# A Minibinder at the Leucine Patch of a Response Regulator

A lysine on a loop stands beside a patch of helical leucines in this target, a response regulator from Acetobacteraceae. It brings positive charge to a site otherwise made up largely of nonpolar and acidic side chains.

Target sequence: MQGEARPLALIVEDEALLALLVEDLLVAEGFDTSIATTGAEATTSATAAGQITVAVVNLRLGSDLAGQRIIRALRQQIPDLPVVVMTGFGADAPQADLRGLGWPTMRLAKPGGYPELAAAIWEVIDQAHTGRRPEAGRRAADQIGAA

Starting minibinder, 70 residues: GQEEVLRHVLRLAREDMGFDEDDLREFLRELRELMRELYPGGEEPDEEFYEEAVRMARRFLERMIERARQ

All structures and binding effects described here are computed, and none is measured in a laboratory.

The binder's helix 1 lies across target Leu17 and Leu18 and reaches the lysine, Lys110. Its helix 3 runs from target Leu17 past Leu20, Leu21 and Asp24 to Pro115. Each variant is made from, and compared with, the best design so far, called the working design. Swaps always refer to binder residues.

## The target's lysine and proline

The swap p.Asp16Glu leaves predicted affinity about the same. Binder Asp16, in helix 1, rests against target Leu18 and Lys110 and forms a salt bridge with the lysine. Glutamate keeps these contacts despite its extra methylene, so the pairing appears to tolerate a longer reach. The working design retains aspartate.

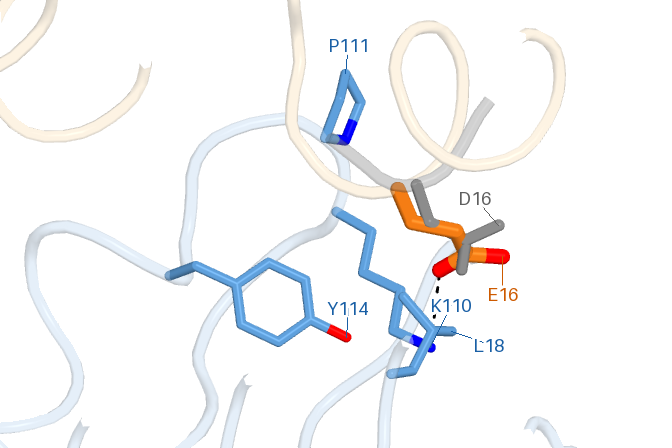
The swap p.Asp16Glu, with the old side chain in gray, the new one in orange, and target Leu18, Lys110, Pro111 and Tyr114 in blue. Throughout, dashed lines are the polar contacts of just the one model drawn; the text follows the consensus of the predictions, so the two can differ.

The variant p.Ile65Val is superior by the score. Near the end of helix 3, isoleucine and valine both lie against the ring of target Pro115, so the contacts do not explain the gain. Val65 enters the working design.

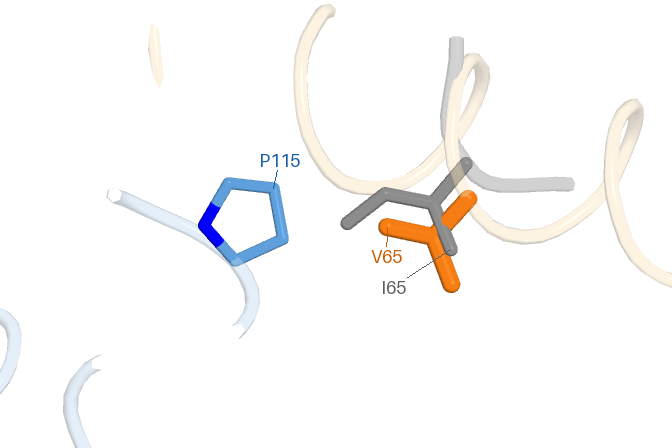
The swap p.Ile65Val beside target Pro115.

## Across the leucine patch

With p.Tyr50Phe, predicted affinity decreases. Binder Tyr50 in helix 3 sits against target Leu17, whereas phenylalanine only grazes Leu17 and Leu20. The hydroxyl has no identified partner on the target, but it may help hold the ring in position.

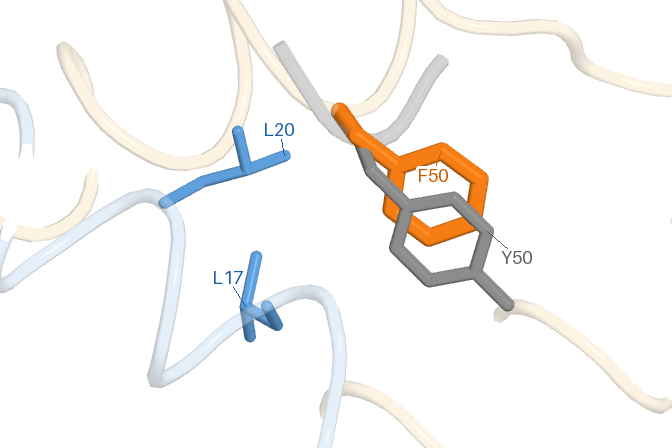
The swap p.Tyr50Phe near target Leu17 and Leu20.

The calculation disfavors p.Val54Met. One turn further along helix 3, valine touches target Leu17, Leu20, Leu21 and Asp24, of which methionine keeps only Leu17 and Leu21. In helix 1, Asp16 also loses its packing against target Lys110, and Met17 its contact with target Leu17. The longer side chain probably crowds the patch and shifts the binder.

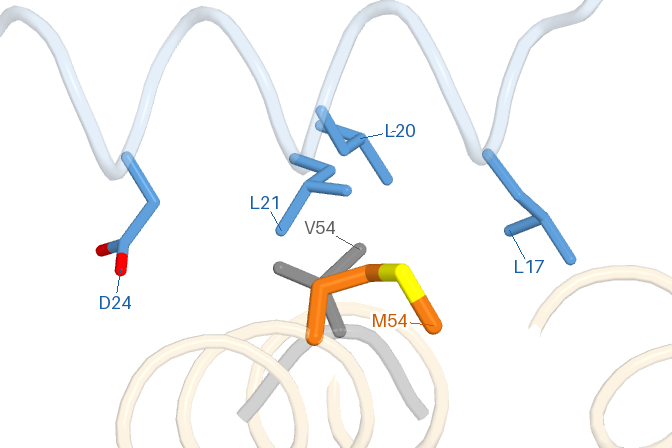
The swap p.Val54Met among target Leu17, Leu20, Leu21 and Asp24.

The double swap p.Leu12Phe/p.Glu51Phe is far inferior by the score. Binder Leu12 in helix 1 nestles against target Glu15, Leu17 and Leu18, while Glu51 in helix 3 just brushes target Leu20. With both rings present, the binder cannot be placed reliably. Crowding at position 12 is plausible, but the swaps' effects cannot be separated.

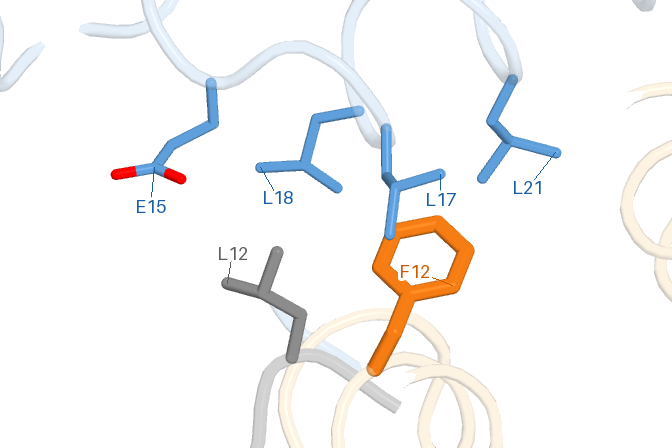
The p.Leu12Phe swap with target Glu15, Leu17, Leu18 and Leu21.

## The flanking charges

The swap p.Asp16Leu is predicted to diminish binding greatly. Leucine resembles aspartate in shape and might seem a good neighbor for target Leu18, but it cannot form the salt bridge to Lys110. No dependable bound arrangement emerges, which suggests that shape cannot stand in for charge here.

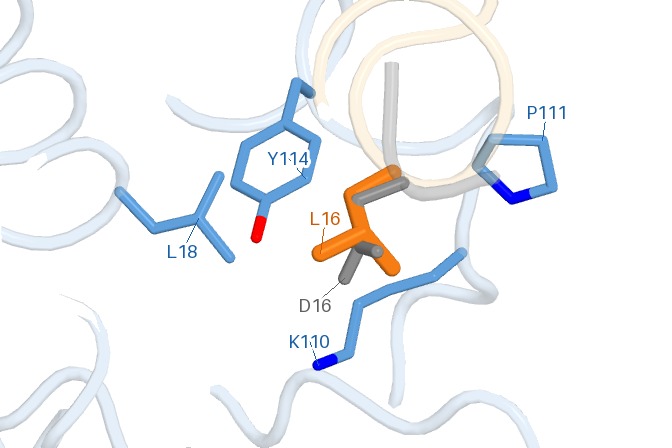
The swap p.Asp16Leu near target Leu18, Lys110, Pro111 and Tyr114.

The variant p.Arg58Lys is about level by the score. In helix 3, Arg58 leans on target Asp24 and Leu25, forms a salt bridge with Asp24 and hydrogen-bonds to its backbone. Lysine keeps only the salt bridge, so the charge pair seems to be the main contribution. Arginine stays.

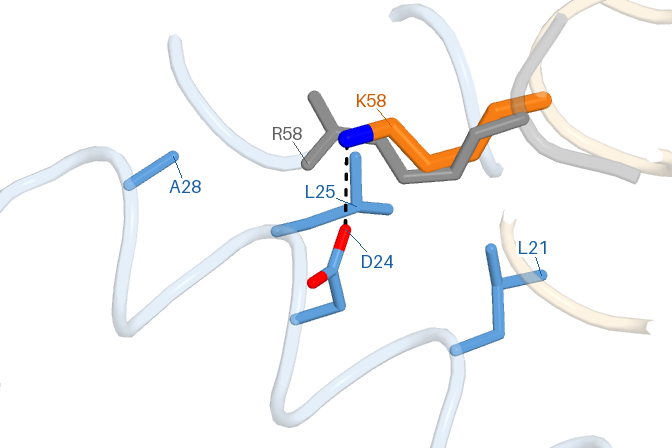
The swap p.Arg58Lys facing target Leu21, Asp24, Leu25 and Ala28.

Predicted affinity decreases sharply with p.Asp16Phe. An aromatic ring replaces the carboxylate that paired with target Lys110, and the binder's position becomes uncertain. More nonpolar surface beside target Leu18 apparently does not repay the missing charge.

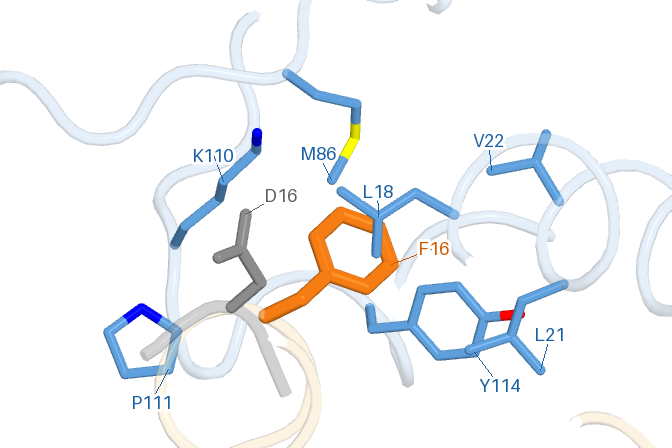
The swap p.Asp16Phe amid target residues including Leu18, Leu21, Lys110 and Tyr114.

## Helix 1 and the adjoining loop

The calculation strongly disfavors p.Met17Glu. Binder Met17 covers target Leu17 and Leu21, whereas the glutamate variant yields no trustworthy complex. A likely reason is that a carboxylate pressed against leucines must shed water without gaining a polar partner.

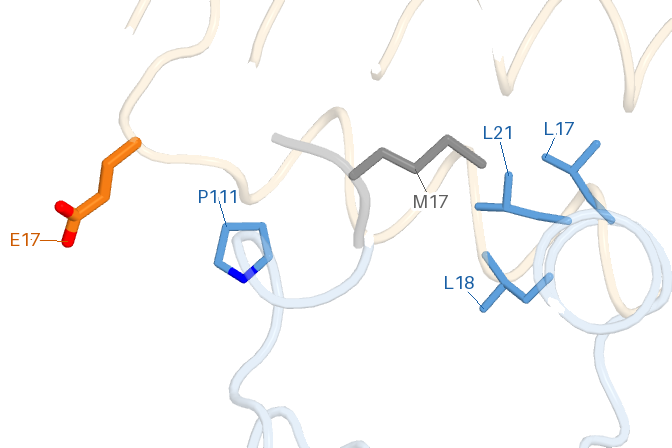
The p.Met17Glu variant laid onto the working design's pose, with target Leu17, Leu18, Leu21 and Pro111.

The variant p.Gly18Phe is far inferior by the score. Binder Gly18, in the loop after helix 1, makes only glancing contact with target Pro111, yet replacing it leaves the docking unresolved. Glycine can adopt backbone angles that strain most residues, and the loop may need that freedom or simply lack room.

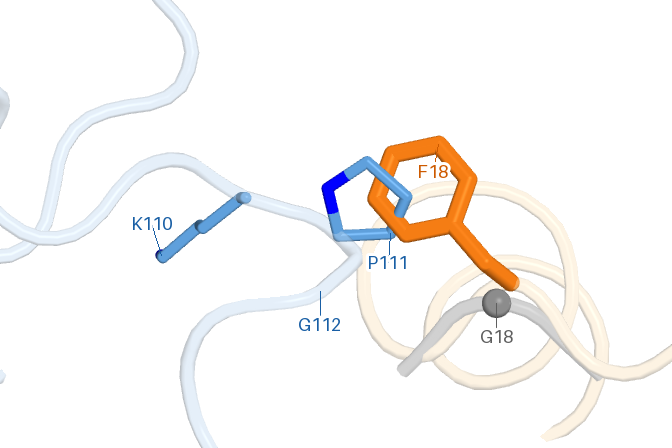
The p.Gly18Phe variant laid onto the working design's pose, near target Lys110, Pro111 and Gly112.

The swap p.Leu12Arg is predicted to diminish binding. Arginine still meets target Glu15, Leu17 and Leu18, and binder His8 gains packing against that glutamate. No salt bridge appears, however, so arginine may bring a charge close to the leucines without compensation.

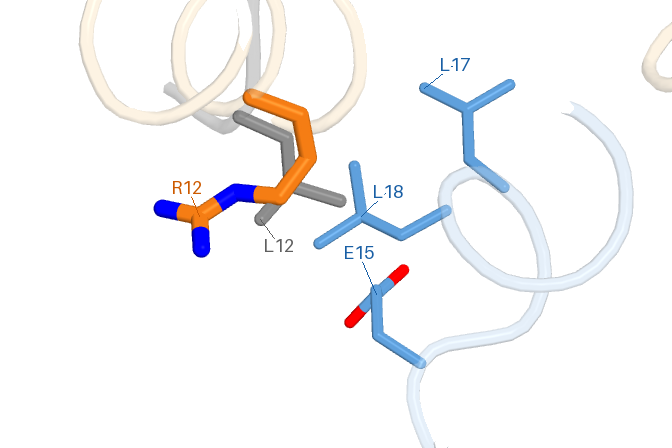
The swap p.Leu12Arg against target Glu15, Leu17 and Leu18.

With p.Leu12Arg/p.Arg14Ile, predicted affinity decreases steeply. The leucine facing target Glu15, Leu17 and Leu18 is again replaced, along with a helix 1 arginine that scarcely reaches target Pro111, and no reliable placement results. Because p.Leu12Arg alone costs less, the second swap seems to add harm in this setting, although its faint contact does not show why.

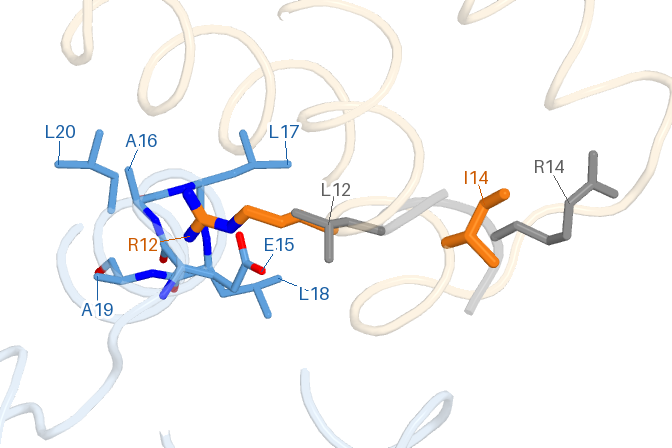
The p.Leu12Arg/p.Arg14Ile variant laid onto the working design's pose, with target residues Glu15 through Leu20.

The swap p.Asp16Val is heavily disfavored by the calculation. Valine offers target Lys110 no counter-charge, and the modelled complex is too uncertain to assign contacts. Its branching also suits helices poorly, but lost charge is what it shares with leucine and phenylalanine here.

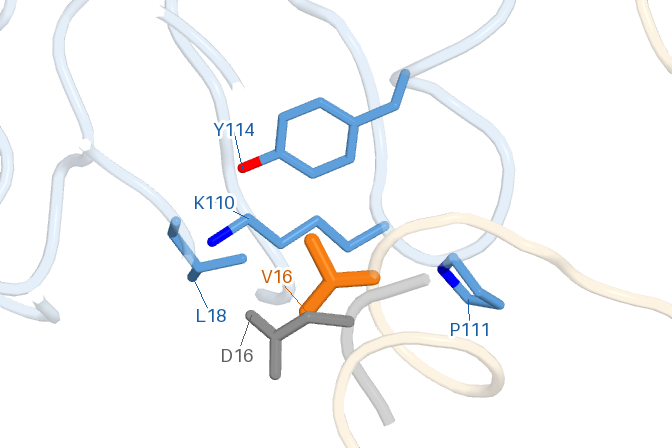
The swap p.Asp16Val beside target Leu18, Lys110, Pro111 and Tyr114.

Predicted affinity hardly changes with p.Glu15Ser. The binder's Glu15 skims target Pro111, and serine lies just within reach of Lys110 and Pro111. Unlike its neighbor at position 16, this acid appears peripheral. The swap is not carried forward.

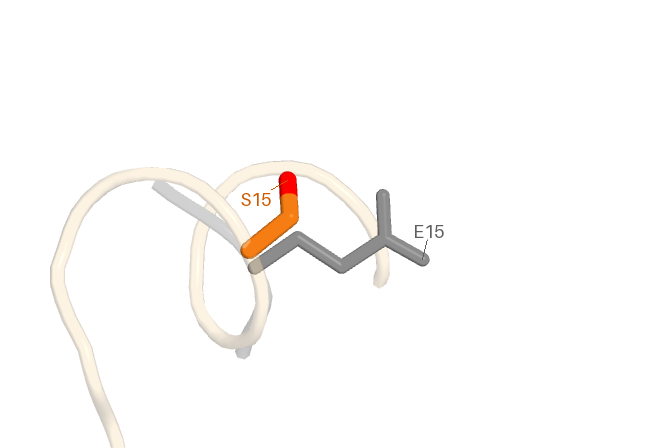
The swap p.Glu15Ser, with no target residue close enough to be drawn.

The variant p.Leu12Met is inferior by the score. Methionine meets target Glu15, Leu17 and Leu18 just as leucine does, so the contacts alone give no reason. Together with the arginine result, this suggests that compact, branched leucine fits better than a long, flexible chain.

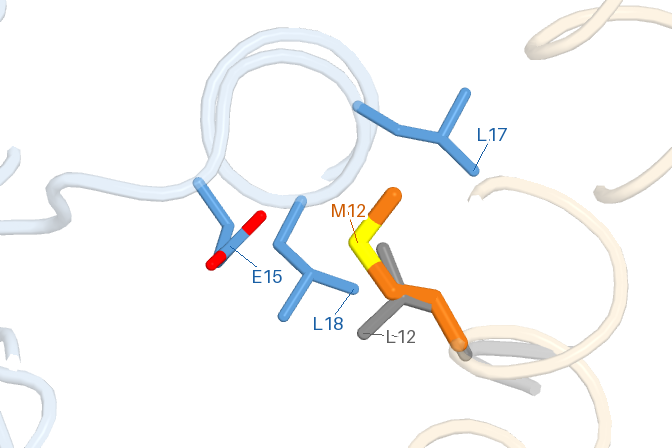
The swap p.Leu12Met against target Glu15, Leu17 and Leu18.

The swap p.Gly18Asn is predicted to diminish binding severely. Asparagine often substitutes for glycine in turns, but in this loop by target Pro111 it leaves the binder without a well-defined position. Since both a modest polar residue and a large aromatic one fare badly, the absence of a side chain may be what matters.

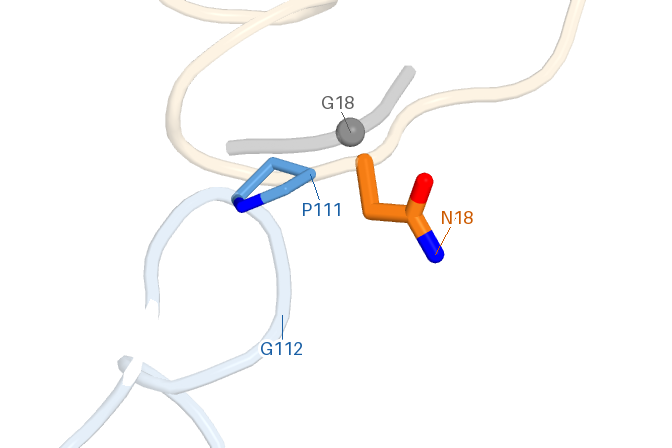
The swap p.Gly18Asn near target Pro111 and Gly112.

The calculation strongly disfavors p.Asp16Ser. Serine is small and can hydrogen-bond, but it cannot reproduce aspartate's salt bridge with target Lys110, and the bound geometry is again uncertain. Only glutamate has matched aspartate here, which points to negative charge rather than polarity alone.

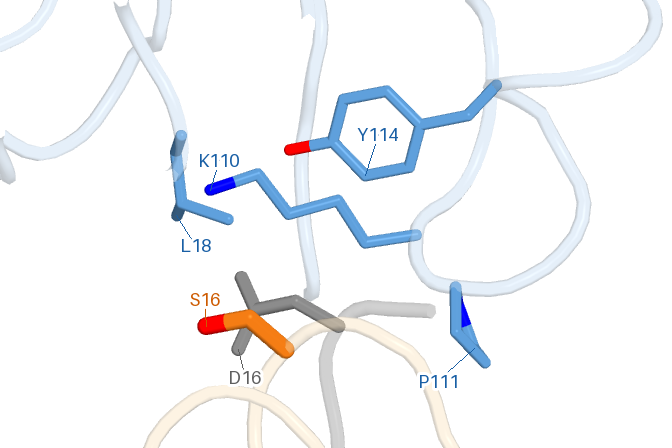
The swap p.Asp16Ser with target Leu18, Lys110, Pro111 and Tyr114.

## Around target Leu20 and Leu21

The double swap p.Met17Leu/p.Glu51Arg is predicted to boost binding greatly. At binder position 17, leucine keeps methionine's contact with target Leu21 and trades target Leu17 for Tyr114. Where Glu51 only brushed target Leu20, arginine lies against it and forms a salt bridge with target Glu23. Both a better nonpolar fit and charge reversal beside an acid could help, but neither swap is tested alone. Both enter the working design.

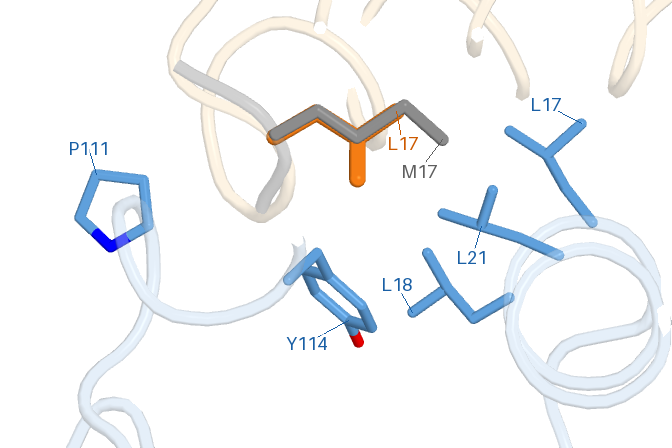
The p.Met17Leu swap among target Leu17, Leu18, Leu21, Pro111 and Tyr114.

With p.Val54Ala, predicted affinity increases. Valine at this stage touches target Leu20, Leu21 and Asp24, and alanine keeps the leucines. Elsewhere, binder Val9 gains contact with target Leu17, and binder Leu17 with target Leu18. Binder Leu12 gives up target Leu18, and Arg58 loses its packing against target Asp24 while keeping the salt bridge. A smaller side chain may let the helices settle more comfortably, consistent with the loss seen for methionine. Ala54 is retained.

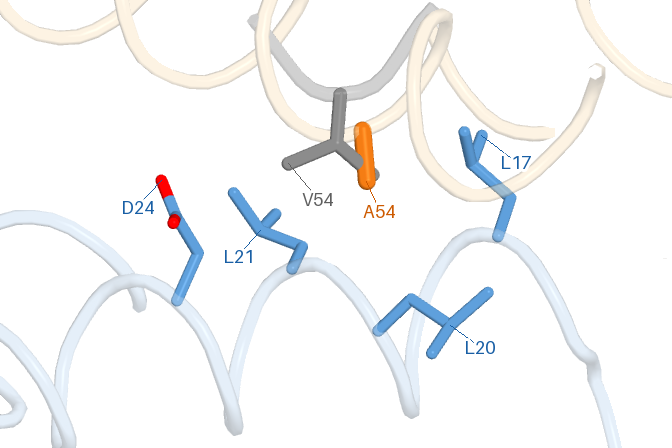
The swap p.Val54Ala facing target Leu17, Leu20, Leu21 and Asp24.

## The whole interface

The best design overall carries p.Met17Leu/p.Glu51Arg/p.Val54Ala/p.Ile65Val. It is far superior to the start by the score, and its interface is predicted with confidence.

Final sequence: GQEEVLRHVLRLAREDLGFDEDDLREFLRELRELMRELYPGGEEPDEEFYREAARMARRFLERMVERARQ

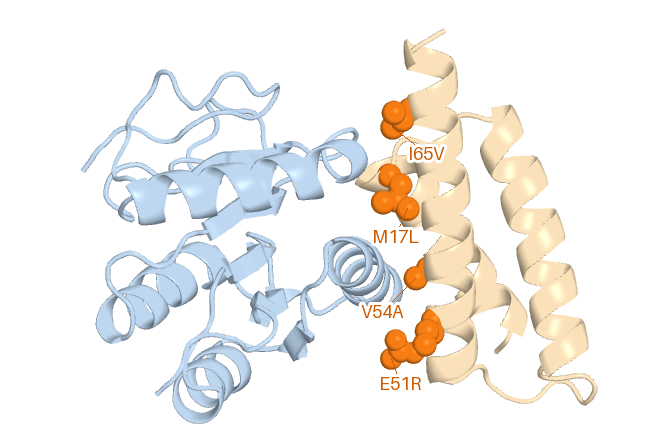
The final complex, with the target in pale blue, the binder in pale orange and the side chains that differ from the start as orange spheres.

The predictions favor a binder that covers the target's leucines with closely fitted nonpolar side chains: leucine at binder positions 12 and 17, and a small alanine at 54. Tyrosine is preferred to phenylalanine at 50, against target Ala16 and Leu17, and valine to isoleucine at 65, against target Pro115. Binder Val9 and Leu61 extend this surface, and His8 hydrogen-bonds to target Glu15, though none of them is varied.

Around that core, the calculation favors complementary charges. Binder position 16 calls for an acid opposite target Lys110, and position 58 accepts arginine or lysine opposite target Asp24. Arginine at 51 pairs with target Glu23, though its benefit is seen only together with leucine at 17.

The changes to avoid, by these predictions, are an uncharged residue at binder position 16, an acid at 17, long side chains at 12 or 54, and replacement of the loop glycine at 18.